Designing a Minibinder for Ribosomal Protein bS6

A tyrosine stands on a loop at one side of the binding site on bS6, a protein of the small bacterial ribosomal subunit. Nearby runs a strand bearing leucine, isoleucine and arginine side chains. The 71-residue starting binder lays a helix across this surface and pairs a strand of its own with the target's.

Target sequence: MRHYEIVFMVHPDQSGQVPAMIERYRSIIEGAAGRIHRLEDWGRRQLAYPIAKLHKAHYVLMNIECDQATLEELESGFRFNDAVLRSLTIRRDEAVTEPSALARSGSDAEADRAPADEGSVEAAGAEPGSEAEAEA

Starting binder: GSEEERIANAFRDLLRPLLANYKGKVRVTLNPKVLDEDGDVVKEFIFTAEVDKDEVEELARRFLRKIKKAQ

In silico complex, binder last:
């Protein structure tokens, strides 16, 4: 068994499949006596570098402990699922359980989780900031 | 920006914070798909290397060279 950190990126139109994908990967990992030590669903995020015409992608981070056969099965699944646009695997030397700094990237994360409507205007506003000086 | 440069830059920017607190070299595997303008997958690359946090920029350049040559 070794520790891996995996990020995979899902086409934004397929964000609705992500919960089912996660549960499928969990079954593969745990069915082979592996463990998931951290899983963060980052939601759809704005891309600094668009992919063709896509300006967003849905990101998931997971830290797992599994054997090599399980890792190969997961990676094969990423390759053969057209909804998965990219993946990144890092071999770690220990479990990672603390929340990542990337989970709190606030301005991008709201599109996929609808928090309670409270006090925010829903105007699409490129609102903040500069209007005070652009009074003209 | 070419598509290949955008792919390499995206991985660099993702790896940098993920590796920031690690010491020593780690094995990384990068597996991007390349899309055409219609959104269809036209190529796929798999790239594996050992890097530490101080080598992420060089990794991105090596990766970019590899995916440009694979055309």
């Amino acid at each position: 068994m070794r520790h891996y950190e995996i990020v995979f990126m899902v086409h934004p139109d397929q964000s609705g499949q992500v919960p089912a994908m996660i549960e499928r990967y969990r079954s593969i990992i745990e069915g082979a006596a592996g463990r998931i030590h951290r899983l963060e669903d980052w939601g759809r995020r704005q891309l600094a570098y668009p992919i063709a015409k896509l300006h967003k992608a849905h990101y998931v981070l997971m830290n797992i402990e599994c054997d090599q056969a399980t890792l190969e099965e997961l990676e094969s699944g990423f390759r053969f699922n057209d909804a998965v646009l990219r993946s990144l695997t890092i071999r770690r030397d220990e479990a990672v359980t603390e929340p990542s700094a990337l989970a709190r990237s606030g301005s991008d994360a709201e599109a996929d989780r609808a928090p309670a409507d409270e006090g925010s205007v829903e105007a699409a506003g490129a609102e903040p900031g500069s209007e005070a000086e652009a009074e003209a | 920006g070419s598509e290949e440069e955008r792919i390499a830059n995206a991985f660099r920017d993702l790896l940098r914070p993920l590796l920031a607190n690690y010491k020593g070299k780690v094995r990384v595997t990068l597996n991007p798909k390349v899309l055409d303008e219609d959104g269809d997958v036209v190529k796929e690359f798999i790239f594996t290397a050992e890097v530490d946090k101080d080598e992420v920029e060089e990794l991105a350049r090596r990766f970019l060279r590899k995916i440009k040559k694979a055309q």

All structures and binding effects here are computed estimates that only experiments could confirm. Every mutation is in the binder, and each mutant is compared with the baseline, the best design up to that point.

1. Does the E3M, R12F mutant hold the target more tightly? Result: Seemingly not; its predicted grip loosens sharply. Both mutations lie in the binder's first helix. Glu3 only grazes target Ala52, but Arg12 hydrogen-bonds to target Tyr49. Neither hydrophobic replacement finds a steady partner, and binder Asp13 also loses its bond to Tyr49, so the cost may lie in stripping that tyrosine of polar partners.

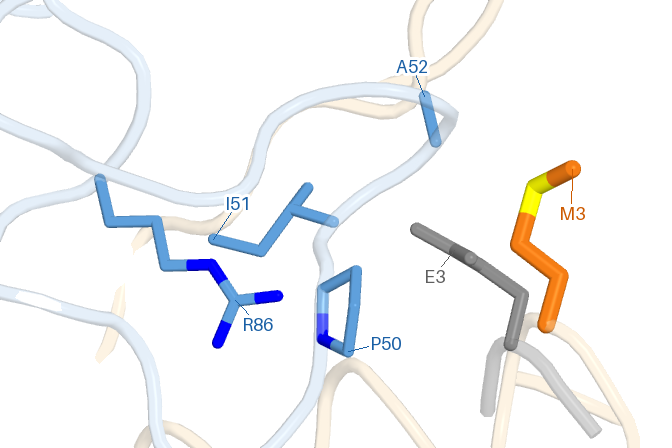
E3M near target Pro50, Ile51, Ala52 and Arg86, with the old side chain gray, the new one orange and the target blue. Dashes in these pictures mark polar contacts in a single prediction; the discussion ignores those that don't recur across predictions.

2. What is the binding verdict on R6N with V41I? Result: Favorable, with stronger predicted binding. On the helix, Asn6 does what arginine did, resting against target Tyr49 and hydrogen-bonding to the Pro50 backbone. In a binder loop, Ile41 reaches target Asp82 where the smaller valine had no steady contact, and binder Glu3 gains a bond to the target's Ala52 backbone. Either mutation could be responsible, and both enter the baseline.

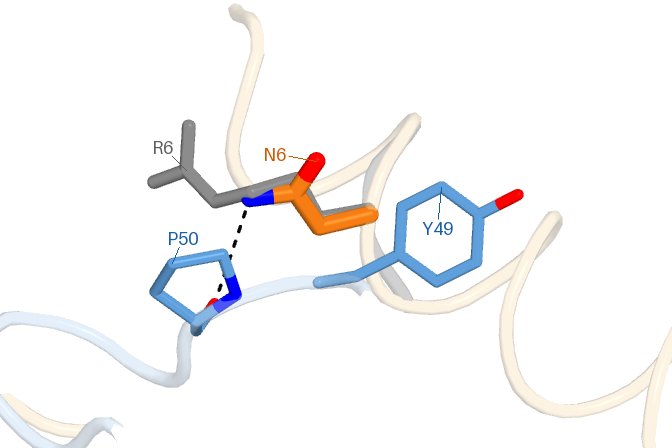
R6N beside target Tyr49 and Pro50.

3. What is the net effect of I7R with E50M? Result: A large predicted loss in binding. Helix residue Ile7 lies against target Arg86, whereas Arg7 meets Ile51, and binder Leu35 loses its contact there. On the second strand, Met50 gives up glutamate's faint touch on target Arg91. Adding positive charge and removing negative charge may both be unwelcome near these arginines.

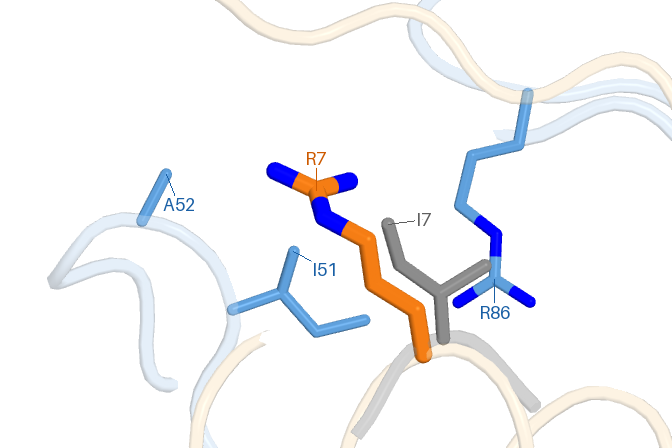
I7R among target Ile51, Ala52 and Arg86.

4. Is binding lower or higher after E44Q? Result: Neither; the prediction is essentially the same. Glutamate and glutamine both rest on target Arg79 from the second strand, suggesting that this charge matters little. The baseline keeps Glu44.

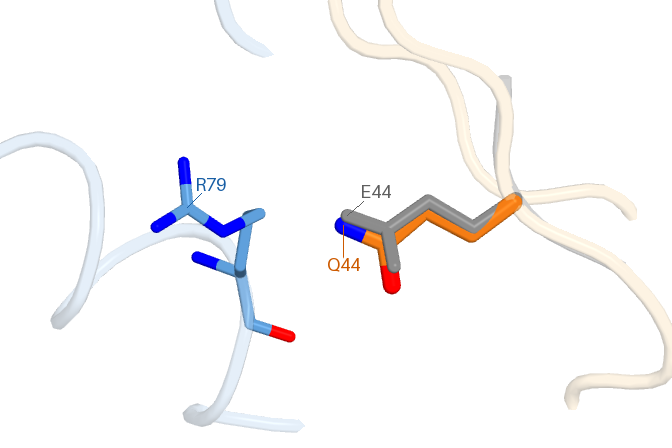
E44Q next to target Arg79.

5. Would E3R with V28L hurt the binder's grip? Result: Yes, it is predicted to weaken greatly. In the baseline, Glu3 bonds to the target's Ala52 backbone, and Val28, on the first strand, sits against target Ile90. The mutant has no reliable modelled pose, so neither the charge reversal nor the added bulk can be singled out.

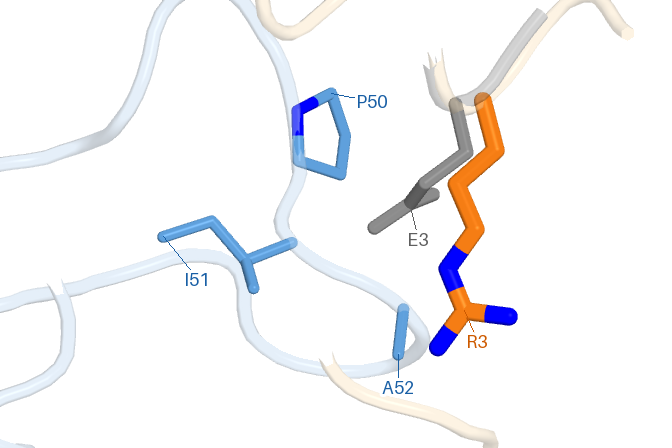
E3R laid onto the earlier design's pose, near target Pro50, Ile51 and Ala52.

6. Do L18H and K33N leave binding better or worse? Result: Much worse, by prediction. Helix residue Leu18 covers target Ile90 and Leu102, while Lys33, on the first strand, hydrogen-bonds to the backbones of target Phe78, Arg79, Asn81 and Val84. Histidine is more polar than leucine, and asparagine lacks lysine's reach and charge. Either could matter, but the mutant's placement is too uncertain to tell.

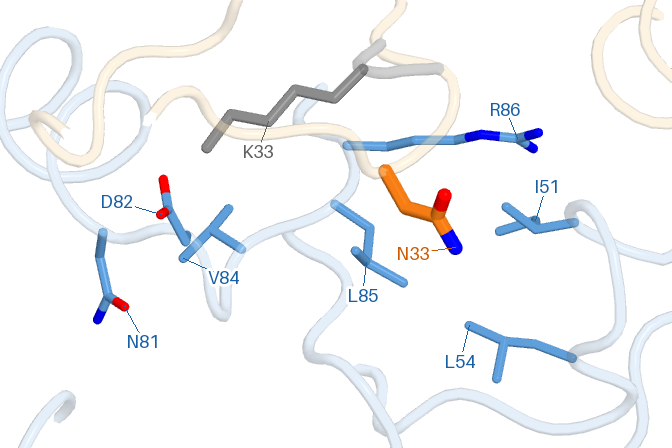
K33N laid onto the earlier design's pose, near target Asn81, Asp82, Val84 and Leu85.

7. Does the E50K mutant hold on more tightly? Result: Seemingly not; its predicted grip stays similar. Binder Glu50 only brushes target Arg91, and lysine makes no lasting contact. Tolerance of a charge reversal here suggests that I7R was the costlier mutation in mutant 3. The baseline is unchanged.

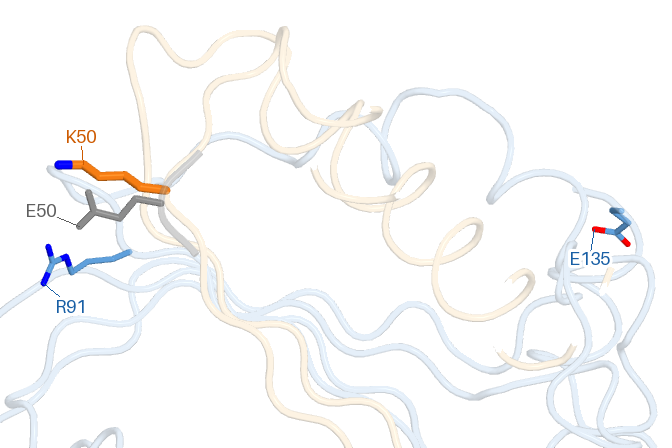
E50K with target Arg91 and Glu135.

8. What is the verdict on Y22Q? Result: Favorable; modelled binding strengthens. In the loop after the binder's helix, Tyr22 leans on target Asp93 and hydrogen-bonds to it. Gln22 bonds to target Arg92 instead, and its slimmer, flexible amide may suit this polar edge better than a ring. Y22Q joins the baseline.

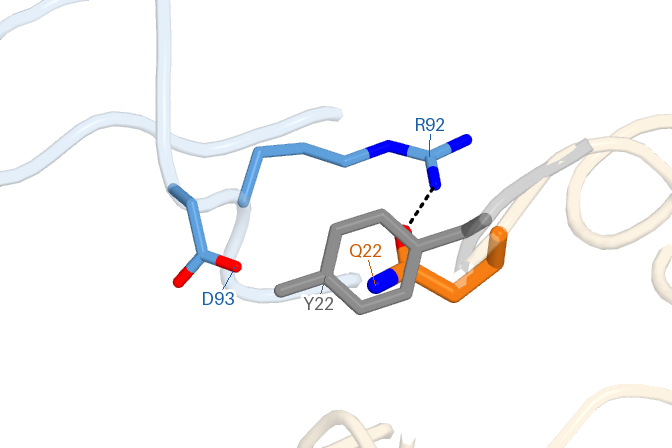
Y22Q beside target Arg92 and Asp93.

9. What is the net effect of L18F with V26I? Result: A steep drop in predicted binding. Phe18 keeps leucine's contacts with target Ile90 and Leu102 and spreads onto Glu5, Val7, Leu61 and Leu88. However, first-strand Ile26 only skims Ile90, where valine sat snugly, and binder Phe11 and Leu19 lose their holds on target Leu88 and Ile90, respectively. The extra bulk may disturb the neighbors' fit.

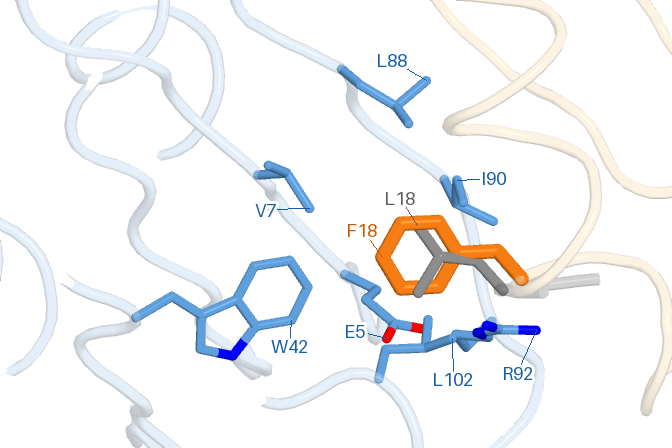
L18F among target Glu5, Val7, Leu88, Ile90 and Leu102.

10. Is binding lower or higher after R16K and K33P? Result: Far lower, as computed. Neither side chain at helix position 16 steadily touches the target. Pro33 rests on target Arg86 but loses all of lysine's hydrogen bonds, and binder Leu35 comes away from target Ile51 and Leu85. Proline is the likelier cause, since it has neither a charged tip nor the backbone NH used in strand pairing.

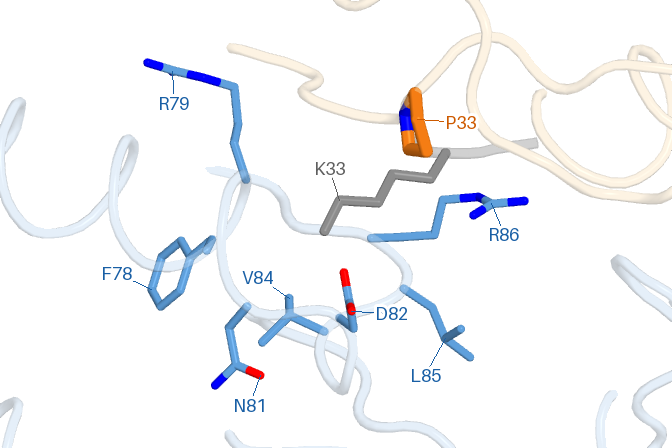
K33P near target Phe78, Arg79, Asn81, Val84, Leu85 and Arg86.

11. Would A10F with L18R hurt the binder's grip? Result: No, it is expected to improve. On the helix, Ala10 scarcely reaches the target, whereas Phe10 lies against target Met9, Tyr59 and Arg86, apparently filling spare room. Arg18 retains leucine's contact with target Ile90 and the backbone bond to Arg92. It trades the Leu102 contact for a salt bridge to target Glu5, despite nearby positive charges on Arg38 and Arg92. The pair is carried forward with shared credit.

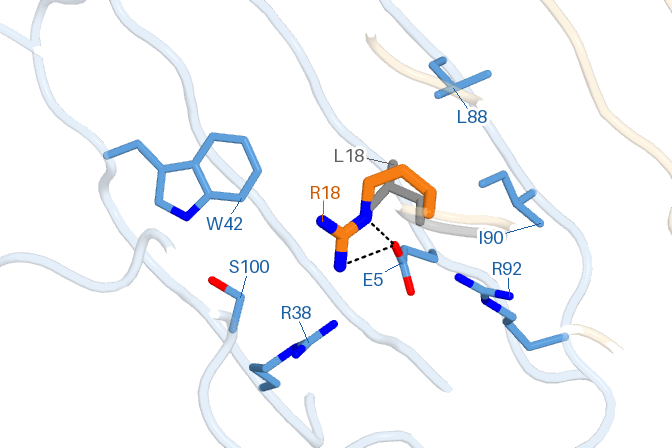
L18R among target Glu5, Arg38, Ile90 and Arg92.

12. Do K33D and E37I leave binding better or worse? Result: Far worse in the model. Asp33 touches target Leu85 but forfeits lysine's hydrogen bonds, plausibly because a short, negative side chain cannot serve backbone carbonyl oxygens. Loop residue Glu37 only grazes target Lys53, and isoleucine has no steady partner, so position 33 is the stronger suspect.

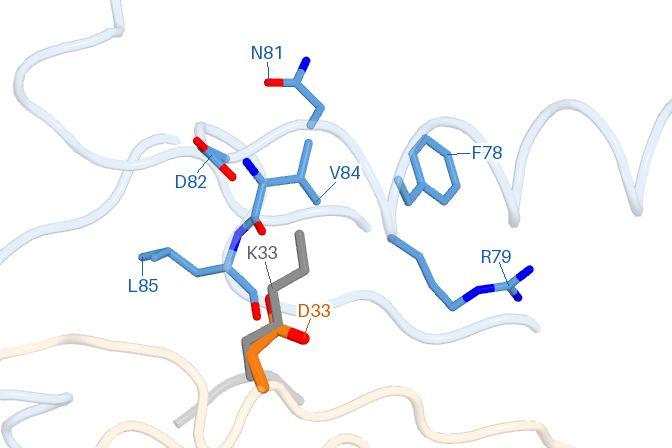
K33D near target Phe78, Arg79, Asn81, Val84 and Leu85.

13. Does the N6R, N9L mutant hold on more tightly? Result: Seemingly not; the computed grip is about the same. Both helix positions still lie against target Tyr49, although Arg6 lacks asparagine's bond to the Pro50 backbone. These positions appear tolerant, unless the two effects cancel. The baseline keeps both asparagines.

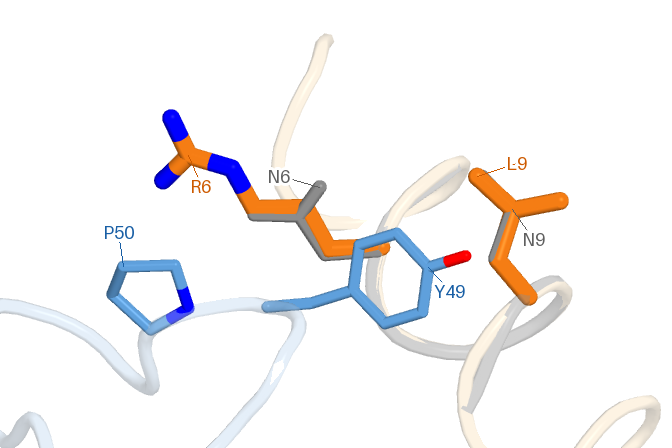
N6R and N9L beside target Tyr49 and Pro50, with the old binder laid onto the new pose.

14. What is the verdict on N9A with F10Y? Result: Unfavorable, with weaker predicted binding. Ala9 still touches target Tyr49, and Tyr10 keeps phenylalanine's partners, target Met9, Tyr59 and Arg86, but the binder shifts position. The added hydroxyl or the smaller residue 9 might be responsible; the contacts do not settle it.

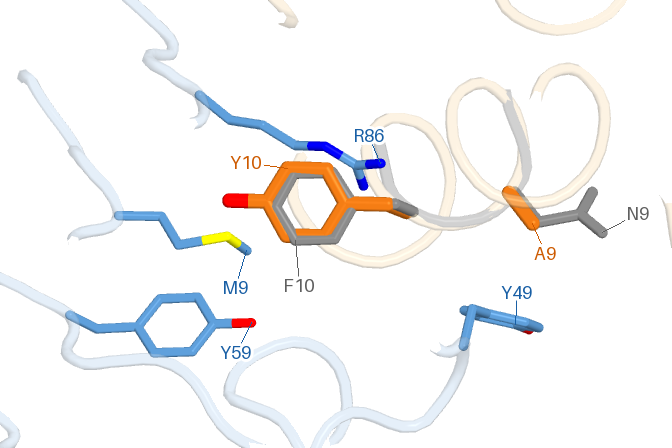
F10Y and N9A with target Met9, Tyr49, Tyr59 and Arg86.

15. What is the net effect of Q22Y? Result: A net loss in predicted binding. The restored tyrosine hydrogen-bonds to target Arg92, as glutamine does, and also leans against it. Contacts alone do not explain the loss, but it agrees with mutant 8 in favoring glutamine.

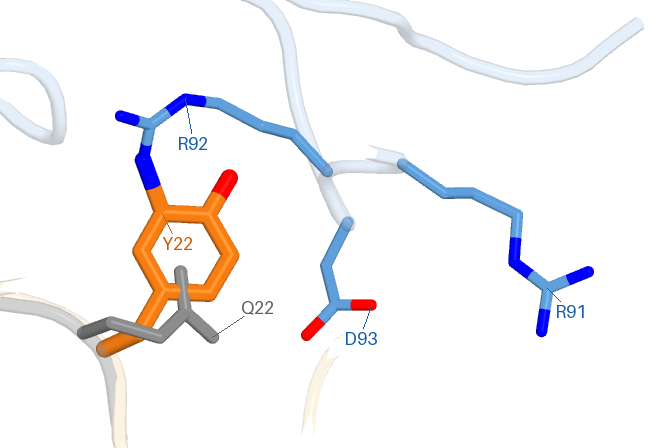
Q22Y beside target Arg91, Arg92 and Asp93.

16. Is binding lower or higher after L35F? Result: Much lower, by prediction. On the first strand, Leu35 fits against target Ile51 and Leu85. Phenylalanine also reaches Ala52, but binder Glu3 and Asn6 lose their bonds to that target loop's backbone. The ring probably crowds the loop.

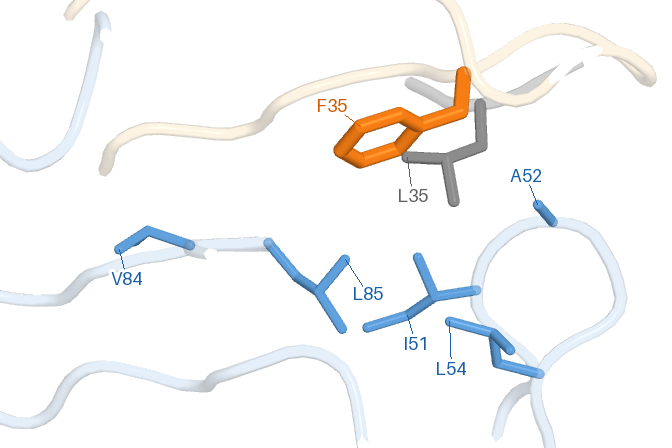
L35F among target Ile51, Ala52, Leu54, Val84 and Leu85.

17. Would Q22E with N31L hurt the binder's grip? Result: Yes, the model has it weakening severely. Glu22 turns the hydrogen bond with target Arg92 into a salt bridge, and first-strand Leu31 keeps asparagine's backbone pairing with target Ser87. Elsewhere, binder Val26 leaves target Ile90 and binder Pro32 leaves target Arg86. The strand may sit less well, though the cause remains unclear.

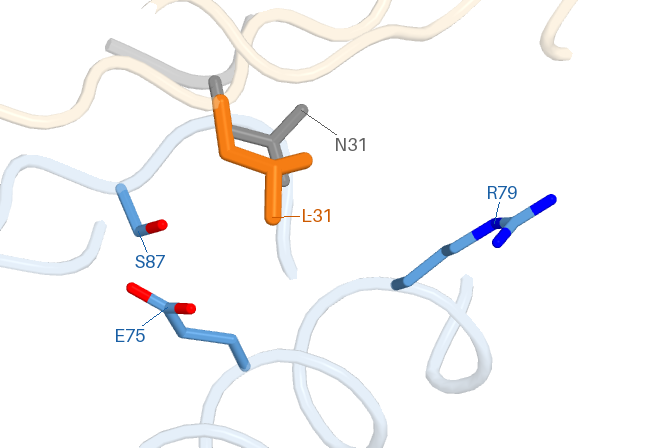
N31L near target Glu75, Arg79 and Ser87.

18. Does L30I leave binding better or worse? Result: Predicted to be worse. Both side chains make only glancing contact with target Ser87 and Leu88, which offers no explanation. Isoleucine's branching close to the backbone might alter the binder's own packing around its first strand.

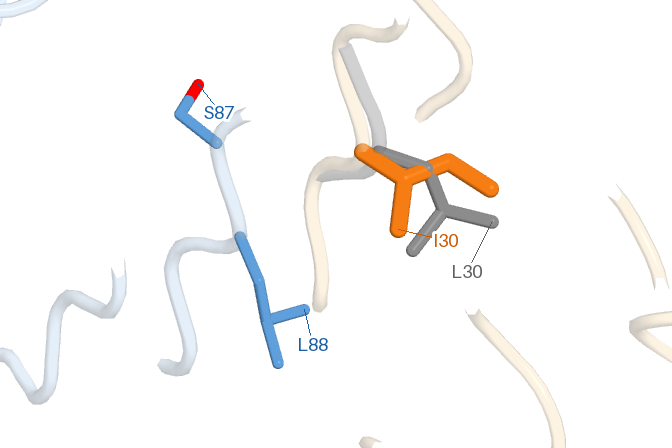
L30I near target Ser87 and Leu88, with the old binder laid onto the new pose.

The best design is mutant 11, which carries R6N, A10F, L18R, Y22Q and V41I. It is predicted to bind far better than the starting binder, with a confidently modelled interface.

Final binder: GSEEENIANFFRDLLRPRLANQKGKVRVTLNPKVLDEDGDIVKEFIFTAEVDKDEVEELARRFLRKIKKAQ

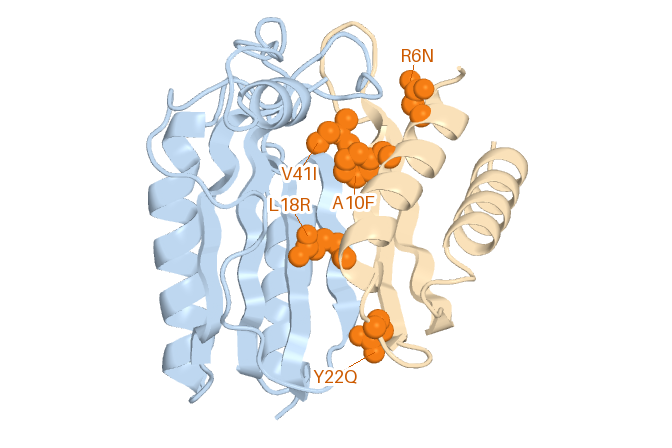
The final complex, with the target pale blue, the binder pale orange and the side chains that differ from the start as orange spheres.

The predictions favor a binder that pairs its backbone with the target strand from Leu85 to Arg91 and covers target Leu88 and Ile90 with aliphatic side chains, here Leu14, Leu15, Leu19, Val26 and Val28. They favor lysine at binder position 33, reaching the backbone from target Phe78 to Val84; every replacement fares badly, though each comes with a second mutation. Around target Tyr49, they favor keeping hydrogen-bonding partners at binder positions 12 and 13.

The preferred design also places phenylalanine at 10 against target Met9 and Tyr59, together with arginine at 18 reaching target Glu5, and glutamine at 22 beside target Arg92. Charge seems less important at binder positions 44 and 50. The predictions argue against phenylalanine at 35, isoleucine at 30 and tyrosine at 22, and less certainly against arginine at 7 or extra bulk around target Ile90. On this surface, added contact appears worthwhile only when the surrounding fit survives.